Designing a nanobody against 3-keto-L-gulonate-6-phosphate decarboxylase

The target is UlaD, a bacterial 3-keto-L-gulonate-6-phosphate decarboxylase, represented here by a sequence that may cover only part of the enzyme. The site lies toward the C-terminus and comprises a short strand, its flanking loops and the neighbouring helices. All structures and outcomes below reflect a computed view of the interface, and none comes from an experiment.

The target sequence is: MAKEFNGDVQIELTGYWTWEQAQQWRDAGIQQVVYHRSRDAQAAGVAWGEADITAIKRLSDMGFKVTVTGGLALEDLPLFKGIPIHVFIAGRSIRDAESPVEAARQFKRSIAQLWG

The starting nanobody sequence is: QLQLVESGGGLVQAGGSMRLSCAASGTIDDGVTGWHRQAPGKQRELVARIFDGDTDYDDSVKGRFTISRDNTKNTVYLQMNSLKVEDTAVYYCAALDFPVDDESMVLNDYWGQGTQVTVSS

Co-folded model of the target and the binder:
């Protein structure tokens, strides 16, 4: 699904897609993708794994600005160290926390330590 | 666009001291700022960083280097004491700004052009 952000189009990677499609998007000038761990994977207890990290790194190496979302918890952030991630979306980990302000602060501190 | 300008580098004898300055063209209060260095033939490495008053240092410079921040001048400093020949490198000021917008954290990365520090024996 394509969305506009600051005049740029981004592709949400929900459902089936192929590396050939991703290359076609780059060739067409698409600069941004959103990588999801699906709600089905989250419900089945399928954690962020090496396959996810490898795919995200490959998308970044192709020149995409990569947004990461889909049940992202504070303890997941170290998995992405060294990848130039554009945006982290931590939705429920912040919104549903006992203190959303403190949860956001903890995410900021972790990002500062890992990418700073 | 945030711009970072380093100053204060140069030649110094081993055992000596030097202070680097990094002036930012705008506010850096919400981000992490710090110093990296790159010696000839090596990868760029973190030296020191400061975020919300908390500091972090590479083990090789602990006790010798001090990072500090003057928010009234939008300036970050690196005080380098007891300098060693192995501290010779180009030193880069860096800032990572990550404003939170409705559960999103956008990572904006900024770098200065670098300043040479040469420590002679």
């Amino acid at each position: 699904m394509a969305k506009e952000f600051n005049g740029d189009v981004q592709i949400e990677l929900t459902g089936y897609w192929t590396w050939e499609q991703a290359q076609q998007w780059r060739d067409a000038g698409i600069q941004q993708v959103v990588y999801h761990r699906s709600r089905d994977a989250q419900a089945a207890g399928v954690a962020w794994g090496e396959a996810d990290i490898t795919a995200i790194k490959r998308l970044s190496d192709m020149g995409f600005k990569v947004t990461v979302t889909g049940g992202l918890a504070l303890e997941d952030l170290p998995l992405f160290k060294g990848i130039p991630i554009h945006v982290f979306i931590a939705g429920r980990s912040i919104r549903d926390a006992e203190s959303p302000v403190e949860a956001a602060r903890q995410f900021k501190r972790s990002i500062a330590q890992l990418w700073g | 666009q945030l711009q970072l300008v380093e100053s204060g580098g140069g030649l110094v004898q081993a055992g000596g001291s030097m202070r680097l300055s990094c002036a930012a063209s705008g506010t850096i209060d919400d981000g992490v700022t710090g110093w990296h260095r790159q010696a000839p033939g090596k990868q760029r490495e973190l030296v020191a960083r400061i975020f919300d008053g908390d500091t972090d240092y590479d083990d090789s410079v602990k006790g010798r280097f001090t990072i500090s921040r003057d928010n009234t001048k939008n300036t970050v400093y690196l005080q380098m004491n007891s300098l060693k020949v192995e501290d010779t490198a180009v030193y880069y000021c860096a800032a990572l700004d990550f404003p939170v917008d409705d559960e999103s954290m956008v990572l904006n990365d900024y770098w200065g052009q670098g300043t040479q520090v040469t420590v002679s024996s």

Residues are numbered sequentially along each chain, without an antibody numbering scheme. At the start, the binder's CDR3 runs beside the target strand, with E103, M105 and L107 forming backbone hydrogen bonds to target A90, F88 and H86, respectively. CDR1 and CDR2 meet the target's last helix and the end of its chain. Each trial modifies the best design so far, called the working design, and is compared with it.

Trial 1 combines M105D and L107Q in CDR3, which are predicted to disfavor complex formation strongly. Binder M105 originally rests against target F107 and I111, and binder L107 against target F88, I111 and W115. The variant cannot be placed reliably on the target. Burying a carboxylate and an amide against this hydrophobic surface is probably costly, although their effects cannot be separated. Neither is kept.

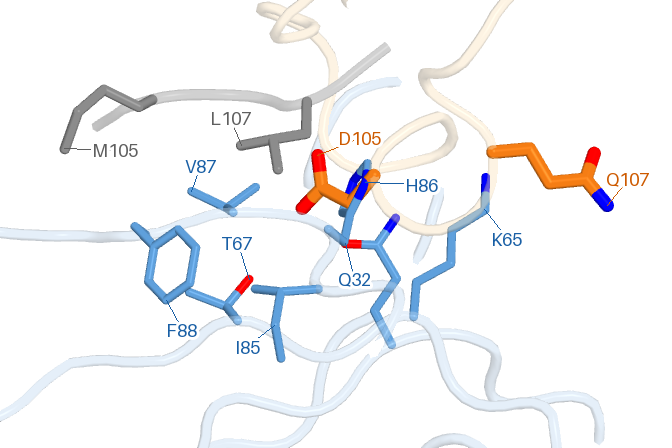
M105D and L107Q are overlaid on the earlier pose near target H86, V87 and F88, with old side chains in gray, new ones in orange and target residues in blue. The close-ups each come from a single predicted structure, whose polar contacts are dashed; the text counts only contacts that most of the models share.

Trial 2 makes E103D in CDR3, and its predicted effect is to leave binding about as it is. Both side chains form a salt bridge with target R95, while the contact with target G91 and the backbone bond to A90 persist. Either length of acid apparently reaches the arginine. The working design retains E103.

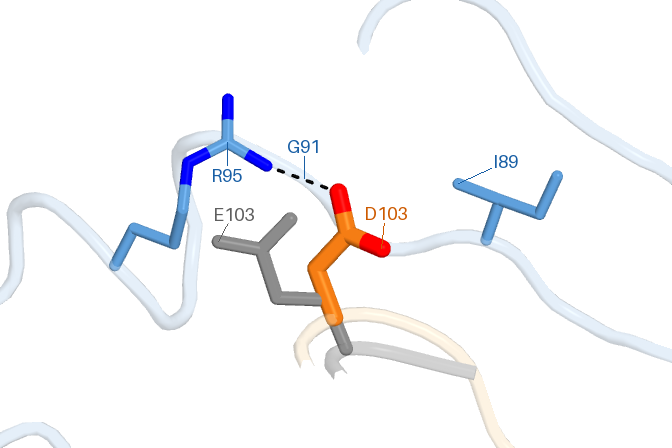
E103D is shown with target I89, G91 and R95.

Trial 3 pairs R49L in CDR2 with S104D in CDR3, and is expected to make the nanobody a far looser binder. Binder R49 donates hydrogen bonds to the backbone of target Q113 and G116, whereas binder S104 only grazes the target strand. No dependable arrangement emerges for the variant. A leucine side chain cannot supply those bonds, which may explain the loss, but the new charge beside the strand could also contribute. Both substitutions are discarded.

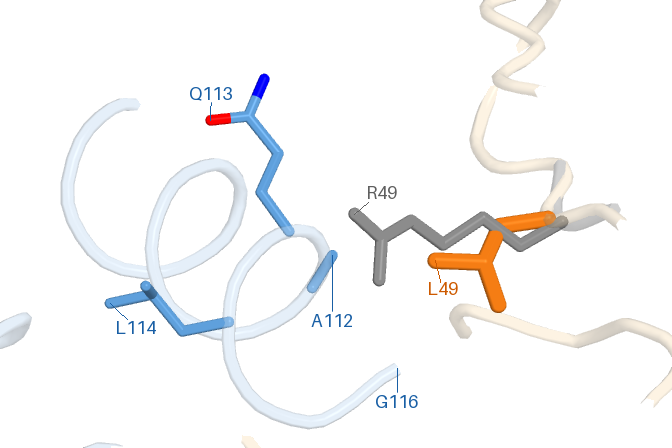
R49L is overlaid on the earlier pose near target A112, Q113, L114 and G116.

In trial 4, following F98H and E103D in CDR3, predicted affinity decreases sharply. Binder F98 lies against K108, I111 and A112 of the target helix, and the variant's contacts are too uncertain to describe. Since E103D alone changes little, suspicion falls on the histidine, whose smaller, more polar ring would cover this surface less well. The pair is dropped.

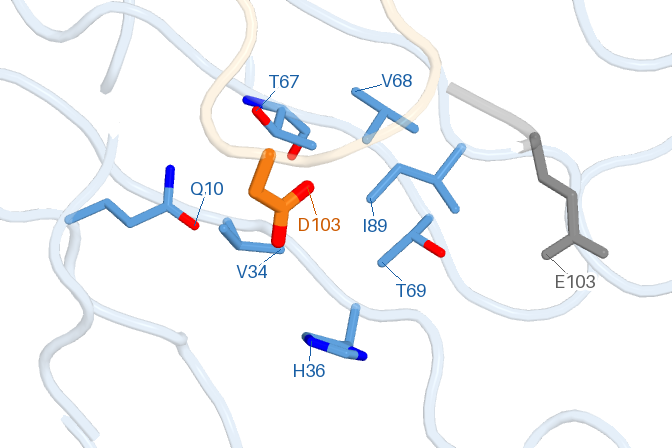
E103D is overlaid on the earlier pose, with target residues including T67, V68, T69 and I89.

Trial 5 introduces D52E in CDR2 and M105L in CDR3, a change that seems to help predicted binding. Binder E52 keeps the salt bridge to target R109 and also reaches target R105. Binder L105 preserves the backbone bond to target F88 and the packing against target F107 and I111, and adds contact with K108. The longer acid, the branched hydrophobic side chain or both may be responsible, and both enter the working design.

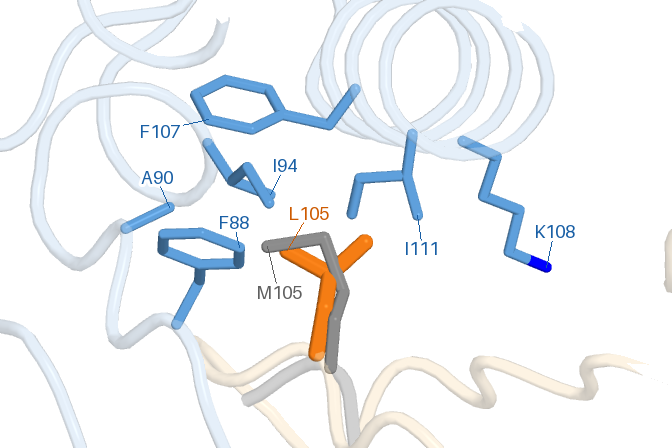
M105L is shown among target F88, I94, F107, K108 and I111.

Trial 6 applies R49D and the reversion E52D in CDR2, which are computed to disfavor complex formation heavily. The working design uses R49 to bond to the target backbone and E52 to pair with target R105 and R109, but the variant has no trustworthy placement. Because the starting design accommodates D52, the likelier cause is R49D, which would point a negative charge at carbonyl oxygens near the end of the helix. R49 and E52 stay.

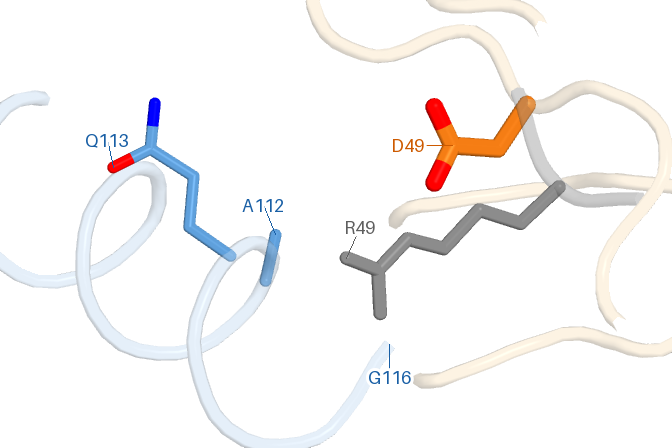
R49D is shown with target A112, Q113 and G116.

Trial 7 makes F51R in CDR2, and what this does to modelled binding is weaken it greatly. The phenylalanine sits against target K108, R109 and A112, while the arginine variant finds no well-defined position. It plausibly suffers both from losing the aromatic ring and from bringing positive charge to an already basic helix face. F51 is retained.

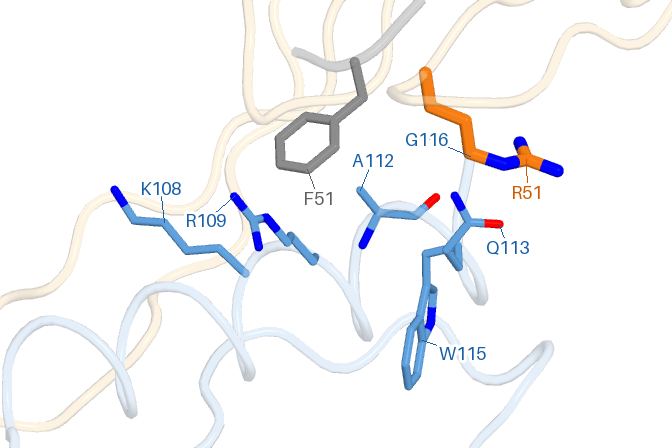
F51R is shown near target K108, R109, A112 and Q113.

In trial 8, L107M in CDR3 is predicted to make the binder neither tighter nor looser. Methionine keeps the backbone bond to target H86 and the contacts with F88, I111 and W115, and also touches target I85 and H86. Elsewhere, binder D30 gains a salt bridge with target K108. The position appears to accept another flexible hydrophobic residue, but the added contacts bring no clear advantage, and L107 remains.

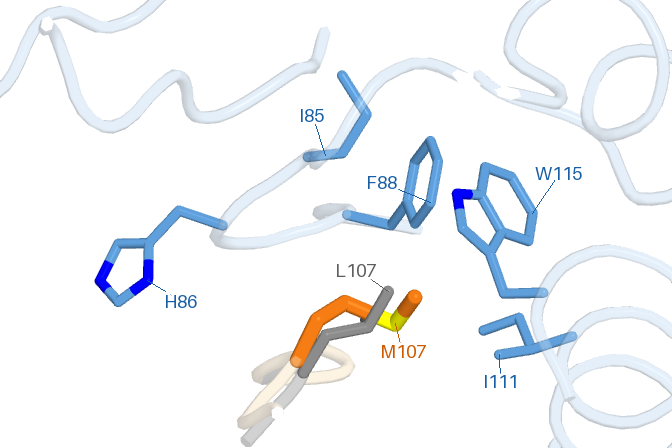
L107M is shown with target I85, H86, F88, I111 and W115.

In trial 9, after V32L in CDR1 and R49Y in CDR2, computed affinity falls steeply. Binder V32 contacts target A112 and G116, close to where binder R49 bonds to the target backbone. The variant yields no reliable complex. Leucine may crowd this corner, and tyrosine cannot reproduce arginine's charge or its array of hydrogen bond donors, so either could be at fault. Neither is adopted.

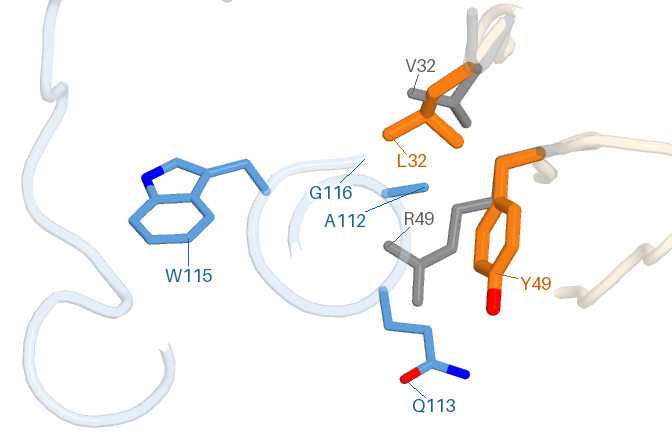
R49Y and V32L are overlaid on the earlier pose near target A112, Q113, W115 and G116.

Trial 10 makes D56Y in CDR2, which appears to help binding in the prediction. Neither residue touches the target consistently, but contacts shift elsewhere. Target W115 gains packing from binder V32 and framework residue H36, and its backbone accepts a hydrogen bond from binder R49. Meanwhile binder V32, F98 and L107 lose contact with target G116, A112 and W115, respectively. The effect seems indirect, and the contacts do not reveal how it arises. Y56 is carried forward.

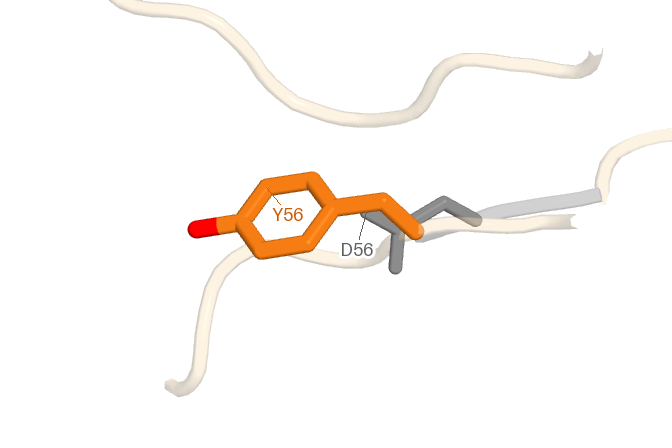
D56Y is shown with no target residue close enough to be drawn.

Trial 11 joins D54E in CDR2 with L107P in CDR3, and the pair is expected to disfavor complex formation strongly. Beforehand, binder D54 forms a salt bridge with target R109, and binder L107 bonds to the backbone of target H86 while touching F88 and I111. Afterward the binding geometry is uncertain. Proline lacks an amide hydrogen and could disrupt the strand pairing, though this trial does not isolate it. The working design is unchanged.

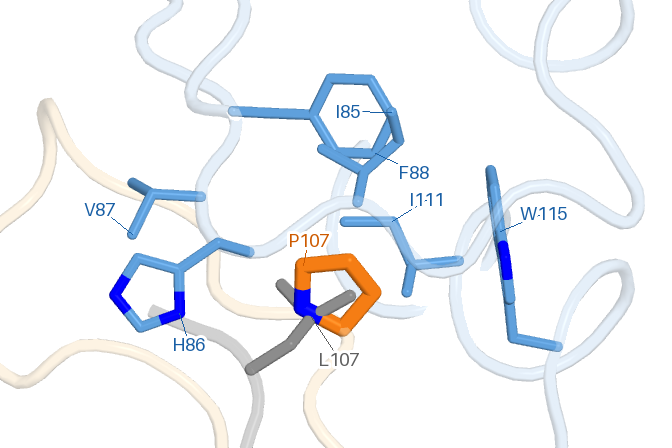
L107P is shown near target H86, V87, F88, I111 and W115.

Trial 12 combines D54E with S104I in CDR3, and the predicted effect on binding is to weaken it. Binder E54 loses the salt bridge to target R109, while I104 touches target I89 just as serine does. Binder V32, H36 and R49 also lose their interactions with target W115, although binder R49 and V100 gain contact with target G116 and K108. The losses may outweigh the gains, but neither substitution can be singled out, and neither is kept.

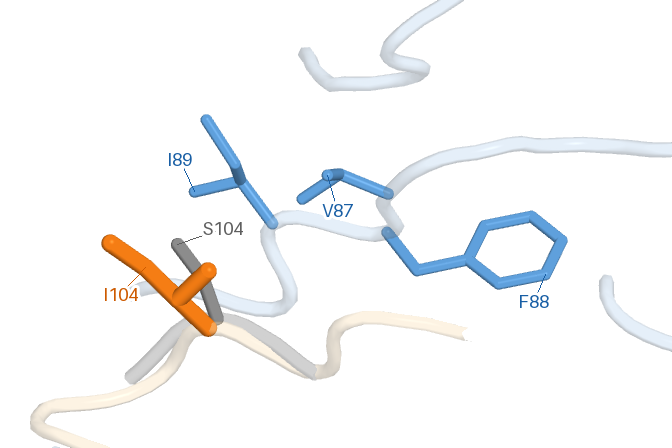
S104I is shown beside target V87, F88 and I89.

In trial 13, L107P alone is predicted to give a much looser binder. The leucine's backbone bond to target H86 and its packing against F88 and I111 give way to a complex that cannot be modelled with confidence. Proline is thus sufficient for a loss like that in trial 11. As methionine is tolerated here, the probable requirement is a hydrophobic side chain on a backbone able to pair with the strand. Leucine stays.

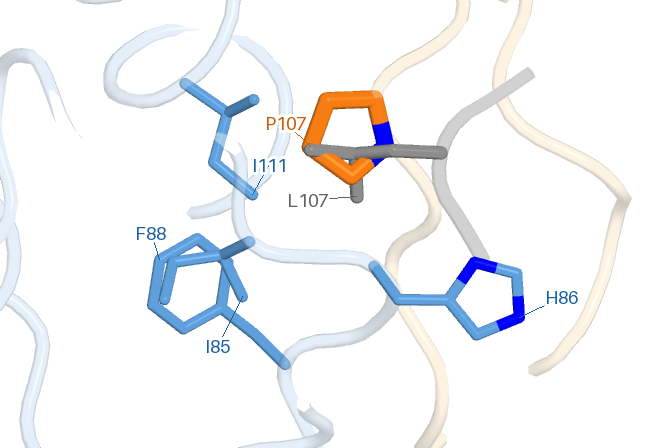
L107P is shown with target I85, H86, F88 and I111.

In trial 14, following G31D in CDR1, predicted affinity increases. Neither glycine nor aspartate has a persistent target contact. Binder F98 regains target A112, and binder F51 loses target K108. Aspartate might restrain the loop or complement the basic helix at a distance, but the contacts do not establish a cause. D31 joins the working design.

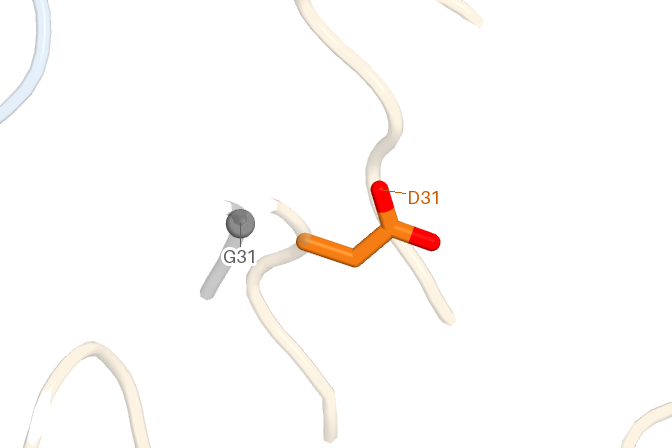
G31D is shown with no target residue near enough to appear.

Trial 15 applies L107P to this updated design, and the change seems to hurt predicted binding severely. Binder L107 is here hydrogen bonded through its backbone to target H86 and still lies against F88 and I111, whereas the proline variant again lacks a credible placement. D31 apparently cannot compensate for disturbed strand pairing, and the proline is rejected.

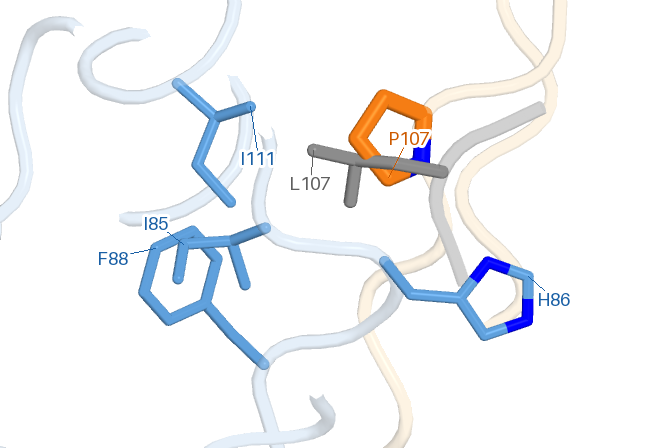
L107P is drawn beside target I85, H86, F88 and I111.

Trial 16 makes E103D and L105I in CDR3, which together are predicted to favor complex formation. Binder D103 keeps the backbone bonds to target A90 and G91 and the salt bridge with R95, though it no longer packs against that arginine. Binder I105 has the same partners as leucine, and binder V100 gains contact with target A104. Isoleucine's preference for extended backbones may suit the strand pairing. However, E103D was neutral only in an earlier design, so the credit belongs to the pair, and both are carried forward.

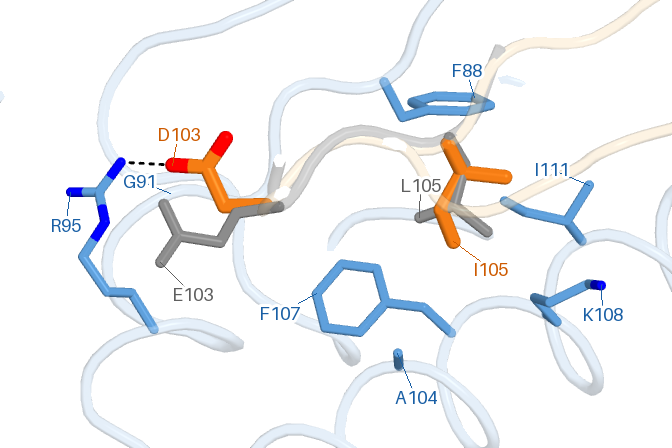
E103D and L105I are shown with target F88, G91, R95, A104, F107, K108 and I111.

Trial 17 makes F51Y in CDR2, and what it does to computed binding is leave it essentially as it is. Either ring rests on target A112, and the added hydroxyl finds no steady partner, suggesting that the ring is the useful feature. The working design keeps F51.

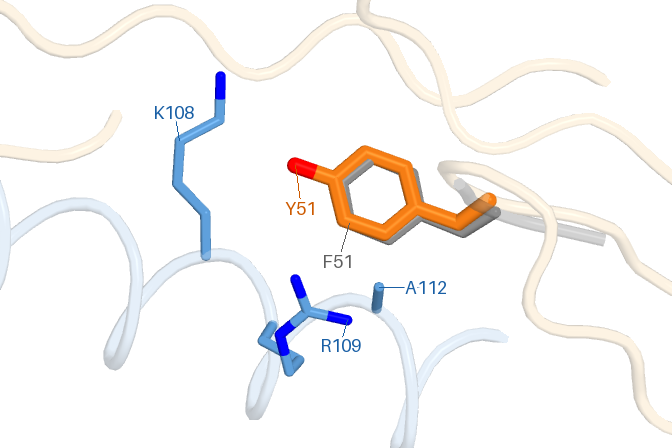
F51Y is shown with target K108, R109 and A112.

The best design overall is the one from trial 16, which differs from the start by G31D, D52E, D56Y, E103D and M105I. It is predicted to bind far better than the starting nanobody, and its interface is modelled with confidence.

Its sequence is: QLQLVESGGGLVQAGGSMRLSCAASGTIDDDVTGWHRQAPGKQRELVARIFEGDTYYDDSVKGRFTISRDNTKNTVYLQMNSLKVEDTAVYYCAALDFPVDDDSIVLNDYWGQGTQVTVSS

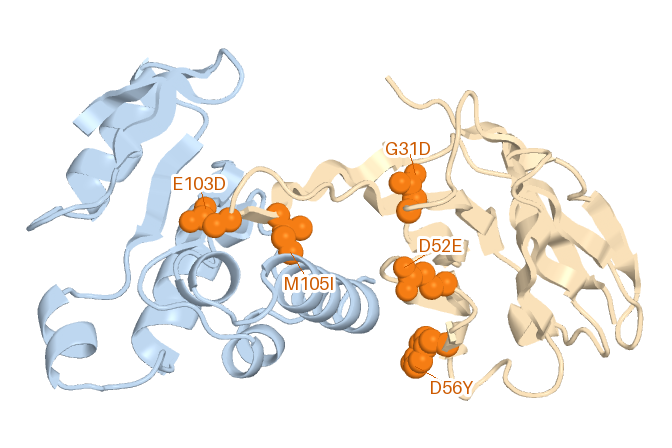
The whole final complex is shown with the target in pale blue, the binder in pale orange and the side chains that differ from the start as orange spheres.

Against this target, the predictions favor a CDR3 that pairs its backbone with the stretch from target H86 to G91 and turns hydrophobic side chains toward target F88, F107 and I111. Binder position 105 suits isoleucine, leucine or methionine, and position 107 leucine or methionine. Either acidic residue at binder position 103 can meet target R95. Along the last helix, the preferred binder has phenylalanine at 98, an aromatic ring at 51 and an acid within reach of target R109, supplied in the final design by E52. At the end of the target chain, binder R49 donates hydrogen bonds to the backbone, while binder V32, H36, A94 and L96 gather around target W115. Binder D31 and Y56 are favored despite having no steady contact.

The predictions argue most directly against proline at binder position 107 and arginine at 51. They also discourage making binder positions 105 and 107 polar, placing histidine at 98, replacing R49, or combining D54E with S104I, although that evidence comes from paired substitutions.